Shaping a nanobody against an ABM domain

The target is an ABM domain-containing protein from Pseudomonadaceae: MQYAEEIHTAIRFAFDPERRQALLEGLAPRLAACLASHQGLLESSLEVGTDGDWLVQRSRWRSPQAAHQALGDGSCGAQLLGEAIWRYGARSVWFE

The binder is a nanobody, and it starts from this sequence: QVQLQESGGGLVQAGGSLRLSCAASGRTSSIDGMGWFRQAPGKEREFVAAINWSSGSTKYVDSVKGRFTISRDNSKNTVYLEMNSLKPEDTAVYYCGALTLEILGELKRYLEIYWGQGTQVTVSS

This is the structural model for those sequences.
């Protein structure tokens, strides 16, 4: 059984300003490519904090199952959330 | 609220070995992984190695593969870094990091990293 209800996700990355370029130039393109590789993605945008210490990736999905394929355990999205911290130096990731 | 206590740093000649330890205390039940970073004079902090807490899966930066080994003792909330065949280029302050994970719903989660104070490793030629 499939849910046909569209859902929204938001992923907020917080970091010290000196890490901003690594996240914008390294993490953000890889996350965008990961999300775009999934057919269930309807819309996605990146909001960049004017103070230089946060990013939010906002996405709209065809269904909860579509979001789960892209962002759930074992997905490229889930891998990139961990890499945001270990590889790119974010302090925290809030996924809502 | 995770506190990290590093130990094991020091001065060693090139080719030598050191073993770093890092014990976690506080809200340790939320730890998803632990690892090591280092910062050499005049350089930015860089990733060295990490271990997933439940699976034991490891990752290393290429420059230390085959020489460094990360391991864990979950009963002591402690991570270790065995450093062999040390080179002058390994000289740095080594920081322990603990990644916490809070699962708030099916897709809802929060990840945050905590840092130790660092331990100096100096490799003389």
């Amino acid at each position: 059984m499939q849910y046909a209800e569209e859902i929204h996700t938001a992923i907020r990355f917080a970091f010290d300003p000196e890490r901003r370029q690594a996240l914008l130039e390294g993490l953000a393109p890889r996350l965008a490519a990961c999300l775009a590789s999934h057919q269930g993605l309807l819309e996605s945008s990146l909001e960049v904090g004017t103070d230089g210490d946060w990013l939010v990736q906002r996405s709209r999905w065809r269904s909860p199952q579509a979001a789960h394929q892209a962002l759930g355990d074992g997905s490229c999205g889930a891998q990139l959330l961990g890499e945001a911290i270990w590889r790119y130096g974010a302090r925290s990731v809030w996924f809502e | 609220q995770v506190q990290l206590q590093e130990s094991g740093g020091g001065l060693v000649q090139a080719g030598g070995s050191l073993r770093l330890s890092c014990a976690a205390s506080g809200r340790t039940s939320s730890i998803d992984g632990m690892g090591w970073f280092r910062q050499a004079p005049g350089k930015e902090r860089e990733f060295v190695a990490a271990i997933n807490w439940s699976s034991g899966s490891t990752k290393y930066v290429d420059s230390v593969k085959g020489r460094f080994t990360i391991s864990r003792d979950n009963s002591k909330n402690t991570v270790y870094l065995e450093m062999n065949s040390l080179k002058p280029e390994d000289t740095a302050v080594y920081y322990c990091g603990a990644l916490t994970l809070e699962i708030l719903g099916e897709l809802k989660r929060y990840l945050e990293i905590y840092w130790g104070q660092g331990t100096q490793v100096t490799v003389s030629s």

The site combines a helical stretch of the target, including L81, G82, I85 and W86, with the strand from R91 to E96 and a patch running from A67 to D73. The binder's CDR3 loop pairs with that strand, backbone to backbone, while its F37, F47 and A50 gather around target W86. Positions are counted sequentially along each chain, without an antibody numbering scheme.

All the structures and binding effects here come from a prediction model, not from laboratory tests. Each step makes swaps in the binder and is compared with the parent sequence, the best design up to that point.

Step 1. We begin with Y to R at position 110, a CDR3 tyrosine that lies against target S92 and W94. The design ranks worse. Arginine still reaches W94 but leaves S92, and binder L104, E106 and K108 lose their contacts too. A flexible, charged chain probably covers this face of the strand less well than a flat ring.

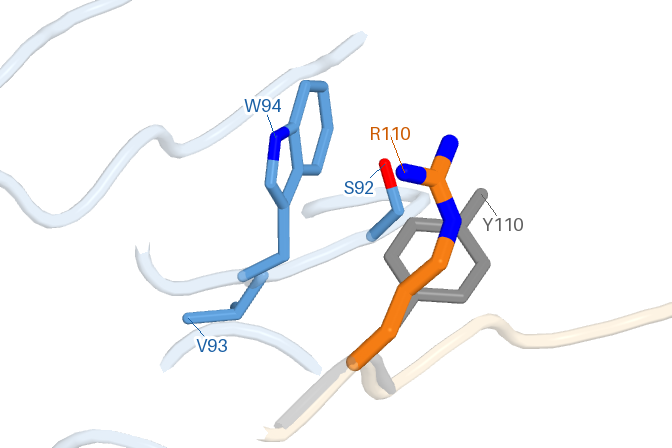
Y to R at position 110 beside target S92, V93 and W94, with the old side chain gray, the new one orange and the target blue. Here and below, any dashes link polar atoms that lie close in one sampled model; only those that persist from model to model count as bonds in the text.

Step 2. Now G to R at position 33, in CDR1, comes with Y to Q at position 110. The glycine only grazes target W86, and the tyrosine covers S92 and W94. Predicted affinity decreases sharply. R33 meets W86, but binder A50 loses it, and Q110 keeps only W94. Crowding near W86 and the missing ring could both contribute.

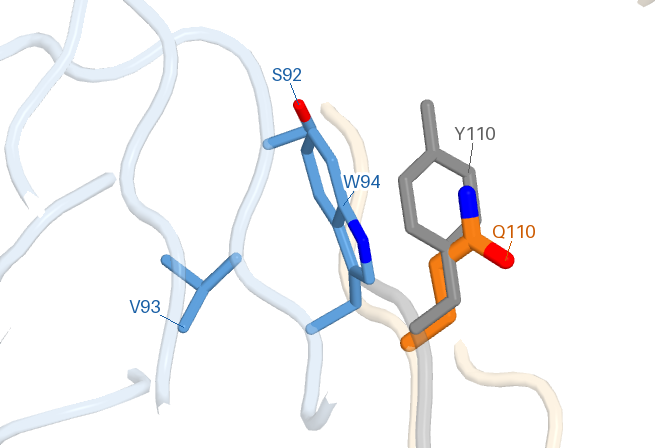
Y to Q at position 110, with target S92, V93 and W94.

Step 3. We pair L to V at position 107 with I to S at position 113. The leucine nestles among target A67, H68, L71 and F95, while the isoleucine touches I85, W86 and R91. This ranks far worse, and the model cannot place the binder reliably. Shrinking both hydrophobic side chains may remove too much support, though we cannot divide the blame.

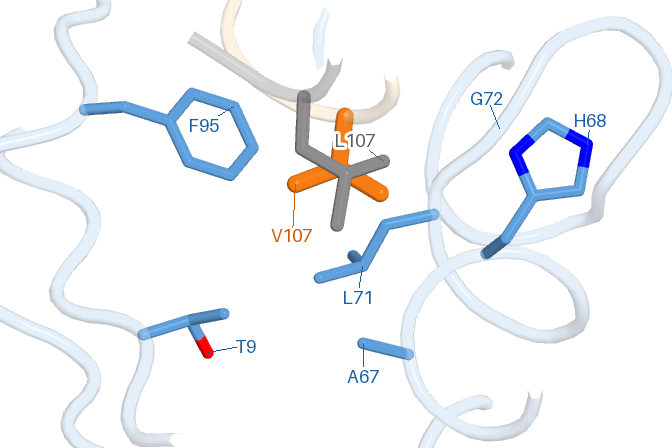
L to V at position 107, with target A67, H68, L71 and F95.

Step 4. Next come G to T at position 97, at the fringe of target W86, and E to Q at position 112, which rests on target S92. The result is a large decrease in predicted affinity. The binding arrangement becomes uncertain, leaving no contacts to explain the loss or single out either swap.

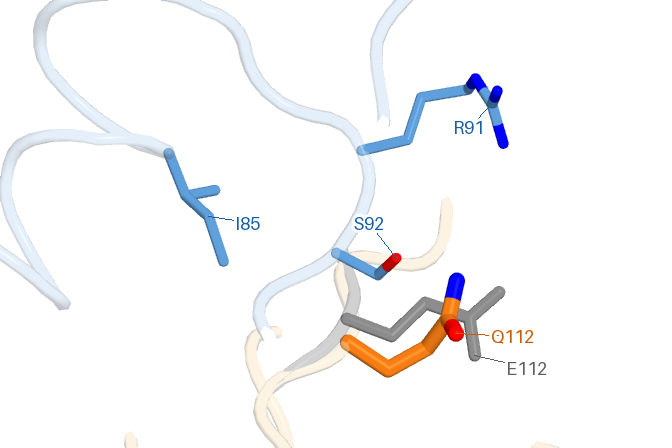
E to Q at position 112, with target I85, R91 and S92.

Step 5. We try Y to K at position 110, again replacing the ring over target S92 and W94. The design ranks much worse. Like arginine, lysine holds W94 and gives up S92, so a positive chain seems a poor substitute. The contacts do not tell us why lysine costs more.

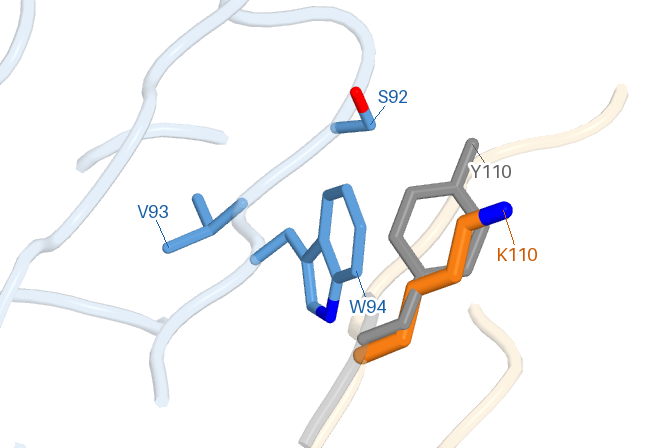
Y to K at position 110, with target S92, V93 and W94.

Step 6. Here E to L at position 106 accompanies L to G at position 107. Both old residues touch target H68, and the leucine also meets A67, L71 and F95. Predicted affinity decreases. L106 finds no lasting partner and G107 merely brushes F95. Emptying this patch is a plausible cause, although the two swaps are not separated.

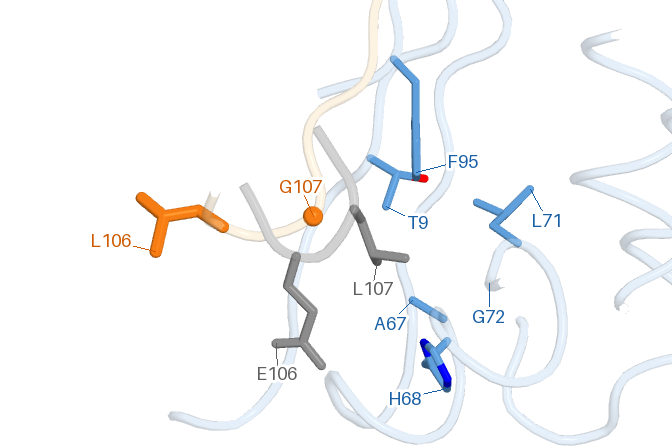
L to G at position 107 and E to L at position 106, with target A67, H68, L71 and F95.

Step 7. This time L to S at position 107 is the only swap, at the residue lodged among target A67, H68, L71 and F95. It ranks far worse. Serine just skims F95 and E96, binder E106 leaves H68, and binder R109 loses its salt bridge to target D73. The leucine probably both fills the patch and steadies the surrounding loop.

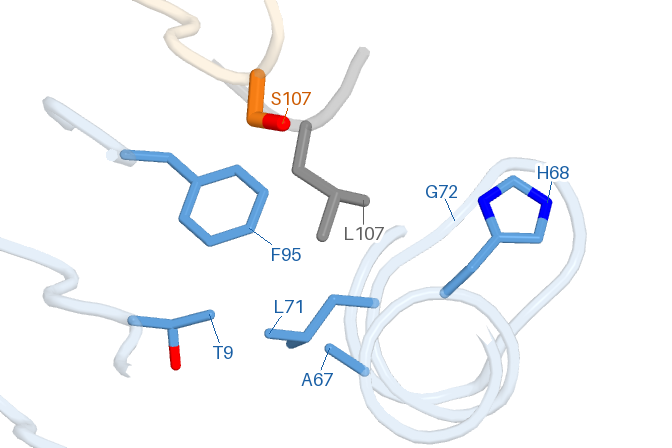
L to S at position 107, with target A67, H68, L71 and F95.

Step 8. With Y to F at position 110, the ring against target S92 and W94 loses only its hydroxyl. The design ranks worse. Phenylalanine keeps both partners, yet binder L104 leaves W94 and binder K108 leaves E96. The hydroxyl may help organize the loop, but no hydrogen bond from it to the target appears, so that remains a guess.

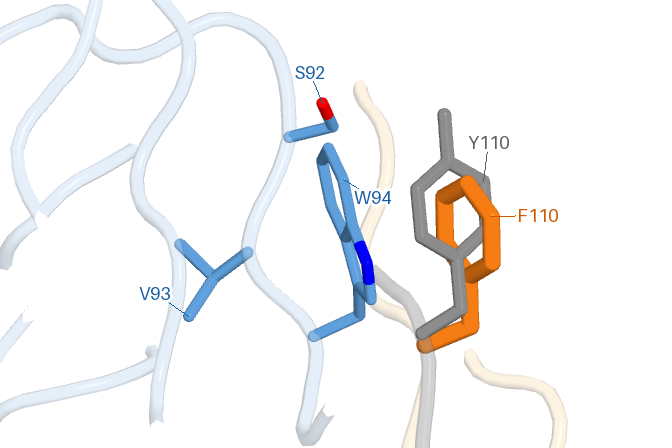
Y to F at position 110, with target S92, V93 and W94.

Step 9. Now take L to K at position 107, where leucine contacts target A67, H68, L71 and F95. We see a decrease in predicted affinity. Lysine makes only glancing contact with F95 and E96, and binder E106 again leaves H68. Length alone apparently cannot replace a branched, nonpolar side chain here.

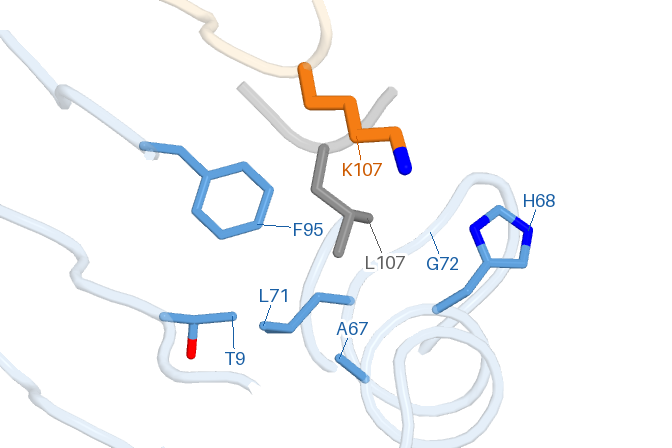
L to K at position 107, with target A67, H68, L71 and F95.

Step 10. In CDR1 we make G to D at position 35, another glycine that lightly touches target W86. This ranks worse. Aspartate forms no stable contact, and binder A50, L99 and I113 all lose W86. The glycine probably leaves room for the tryptophan, in a hydrophobic space ill suited to a charge.

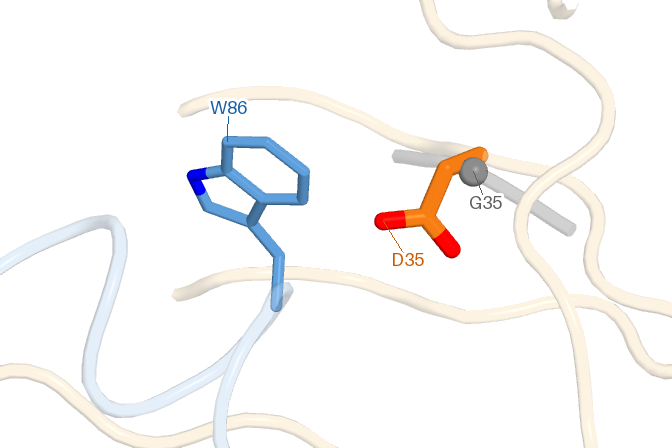
G to D at position 35, with target W86.

Step 11. We turn to L to R at position 99, a CDR3 leucine resting against target I85 and W86. Predicted affinity increases. Arginine preserves both contacts and adds a hydrogen bond to the backbone of target G82. Its hydrocarbon stem likely does the leucine's job while its tip gains a polar partner. This design becomes the parent sequence.

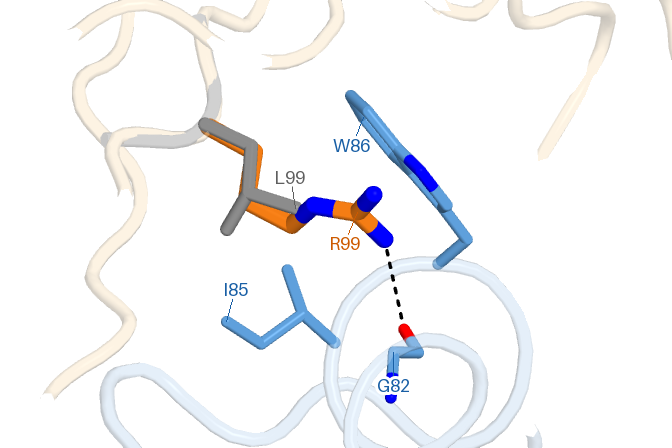
L to R at position 99, with target G82, I85 and W86.

Step 12. We combine Y to D at position 110 with E to L at position 112. Both old residues touch target S92, and the tyrosine also touches W94. The pair ranks much worse, with no dependable model of the complex. Losing tyrosine fits the earlier pattern, but the leucine's share is unknown.

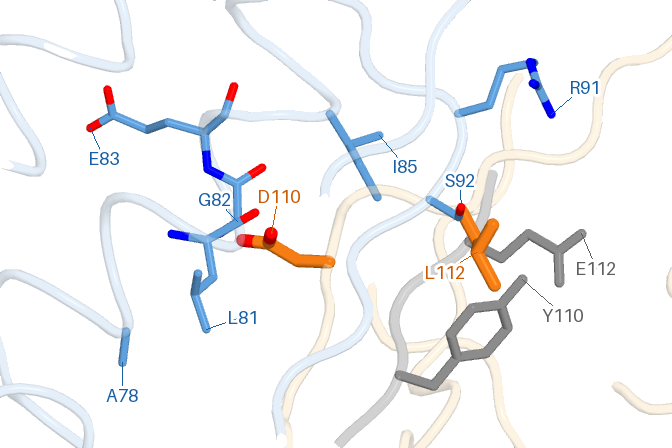
E to L at position 112 and Y to D at position 110, laid onto the parent's pose near target I85, R91 and S92.

Step 13. Next, M to P at position 34, which has marginal contact with target W86, joins Y to D at position 110, over S92 and W94. Predicted affinity decreases steeply, and the binder's placement is again unresolved. Proline could distort the binder's backbone and aspartate removes the ring, but neither is tested alone.

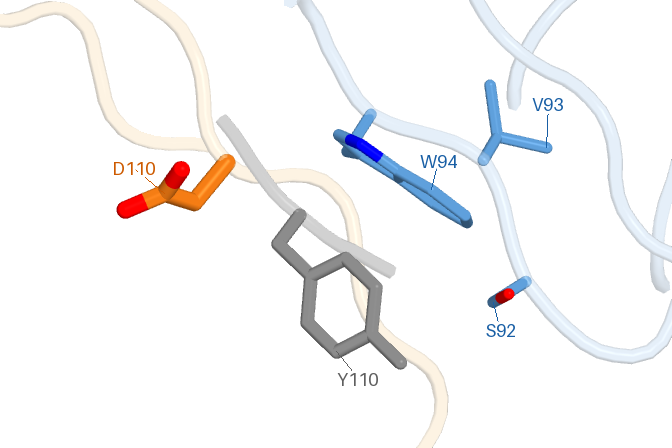
Y to D at position 110, with target S92, V93 and W94.

Step 14. G to A at position 33 adds a methyl group where the glycine grazes target W86. The design ranks worse. Alanine makes fuller contact with W86, while binder E106 loses H68. The contacts offer no clear explanation, though this spot may need glycine's small size or backbone freedom.

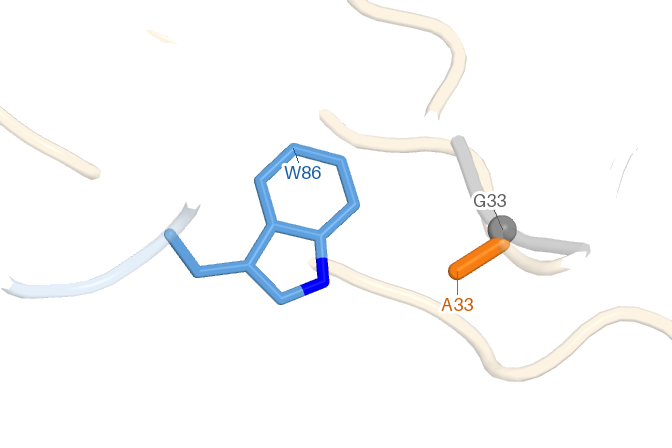
G to A at position 33, with target W86.

Step 15. Now L to V at position 107 comes with R to P at position 109. In this parent, the leucine touches target A67, H68 and F95. The arginine bridges to D73, leans on F95 and hydrogen-bonds to F95 through the backbone. The design ranks far worse, and no trustworthy arrangement emerges. Proline lacks an amide hydrogen and may disrupt the strand pairing, while valine shortens the reach of position 107. Either could be responsible.

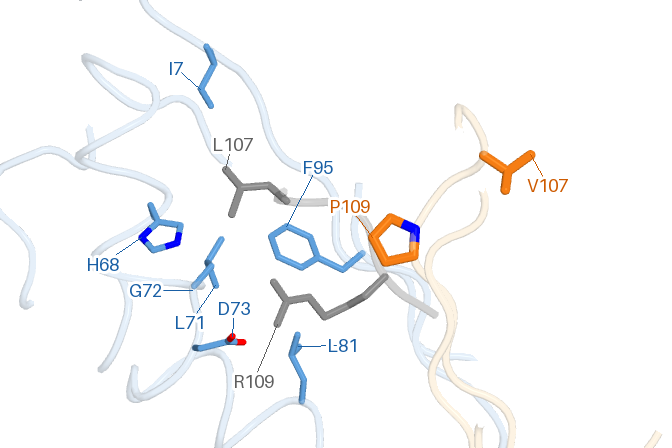
R to P at position 109 and L to V at position 107, laid onto the parent's pose near target H68, L71, D73 and F95.

Step 16. R to G at position 109 removes the side chain that meets target D73 and F95. Predicted affinity is essentially unchanged. The salt bridge disappears, but the backbone bond to F95 survives. Binder L101 now touches F95, L107 shifts from F95 to L71, and L111 reaches L81. This repacking may offset the loss. The parent sequence stays as it is.

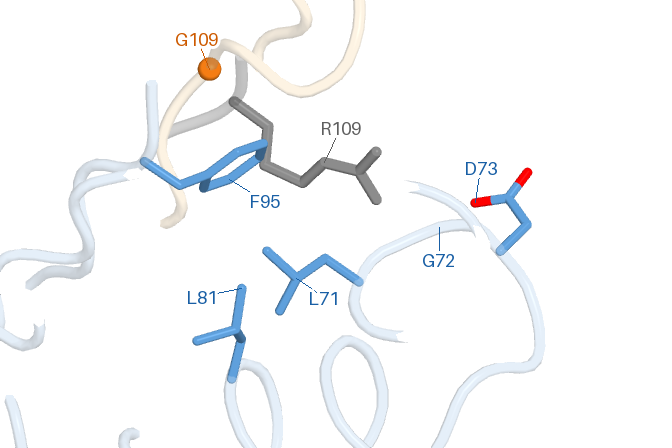
R to G at position 109, with target L71, D73, L81 and F95.

Step 17. We make I to R at position 103, which has no persistent target contact, together with R to G at position 109, the partner of target D73 and F95. This ranks better. R103 takes over the salt bridge to D73, G109 keeps the backbone bond, and the repacking of step 16 recurs, though binder E112 leaves S92. Since G109 alone was neutral, the gain probably comes from R103, at least alongside that glycine. Both swaps enter the parent sequence.

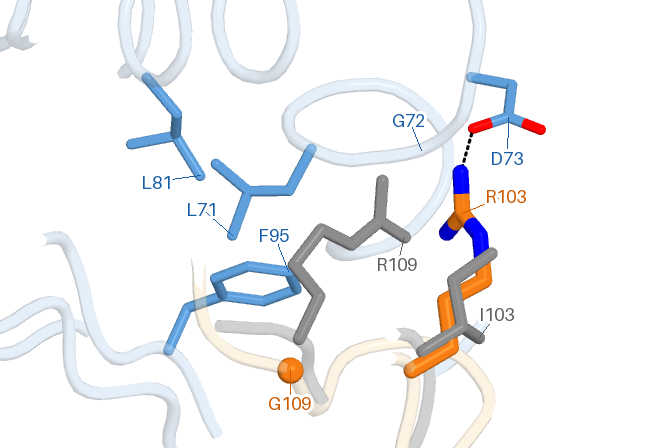
R to G at position 109 and I to R at position 103, with target L71, D73, L81 and F95.

Step 18. We try L to Y at position 111, where leucine touches target L81 and V93 and pairs with the V93 backbone. The design ranks about the same. Tyrosine keeps all this and also reaches G82, I85 and F95, but binder Y110 loses S92. There seems to be room for a ring without a net benefit, and the parent keeps its leucine.

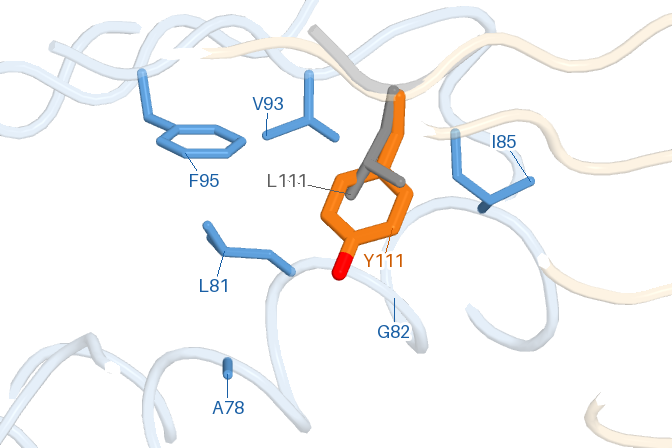
L to Y at position 111, with target L81, G82, I85, V93 and F95.

Step 19. Here L to M at position 111, against target L81 and V93, joins I to T at position 113, against I85, W86 and R91. Predicted affinity decreases greatly. Both backbone bonds persist, but M111 trades its side-chain contact with V93 for G82 and I85, and T113 rests only on I85. Strand pairing seems insufficient without the right side chains, though neither swap is isolated.

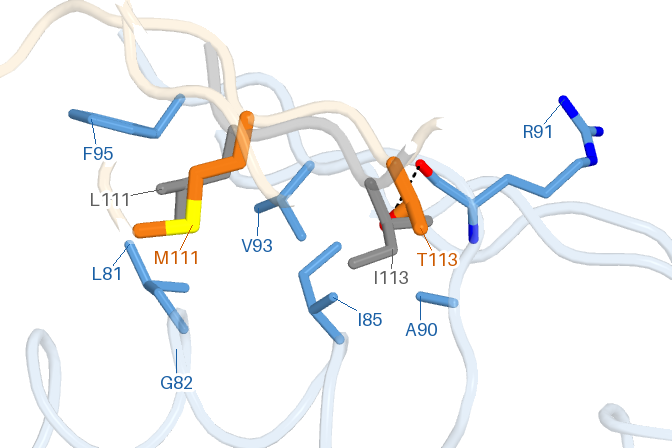
L to M at position 111 and I to T at position 113, with target L81, I85, R91 and V93.

The best design is the one from step 17, carrying R99, R103 and G109: QVQLQESGGGLVQAGGSLRLSCAASGRTSSIDGMGWFRQAPGKEREFVAAINWSSGSTKYVDSVKGRFTISRDNSKNTVYLEMNSLKPEDTAVYYCGARTLERLGELKGYLEIYWGQGTQVTVSS

It ranks far better than the start, and its interface is predicted with confidence. That interface also includes salt bridges from binder E44 to target R19 and from binder K59 to target E83.

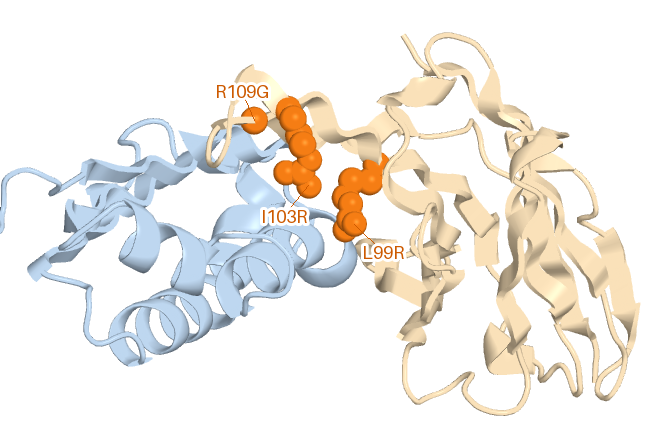
The whole final complex, with the target pale blue, the binder pale orange and the side chains that differ from the start as orange spheres.

So what does this target want? The predictions favor a CDR3 whose backbone at positions 109, 111 and 113 pairs with target F95, V93 and R91. Around that pairing, they favor leucine at 107 for the A67, H68 and L71 patch, and tyrosine at 110 over S92 and W94. Position 111 accepts leucine or tyrosine. Isoleucine at 113 looks worth keeping, although it was changed only alongside other swaps.

Target W86 is best surrounded by binder F37, F47, A50 and I113, with glycines left at 33 and 35. Arginine is favored at 99, where it reaches the target's G82 backbone, and at 103, where it meets D73 with glycine at 109. The predictions argue against small or charged residues at 107, any of the replacements tried at 110, added bulk at 33 or 35 and, more tentatively, proline in the paired strand.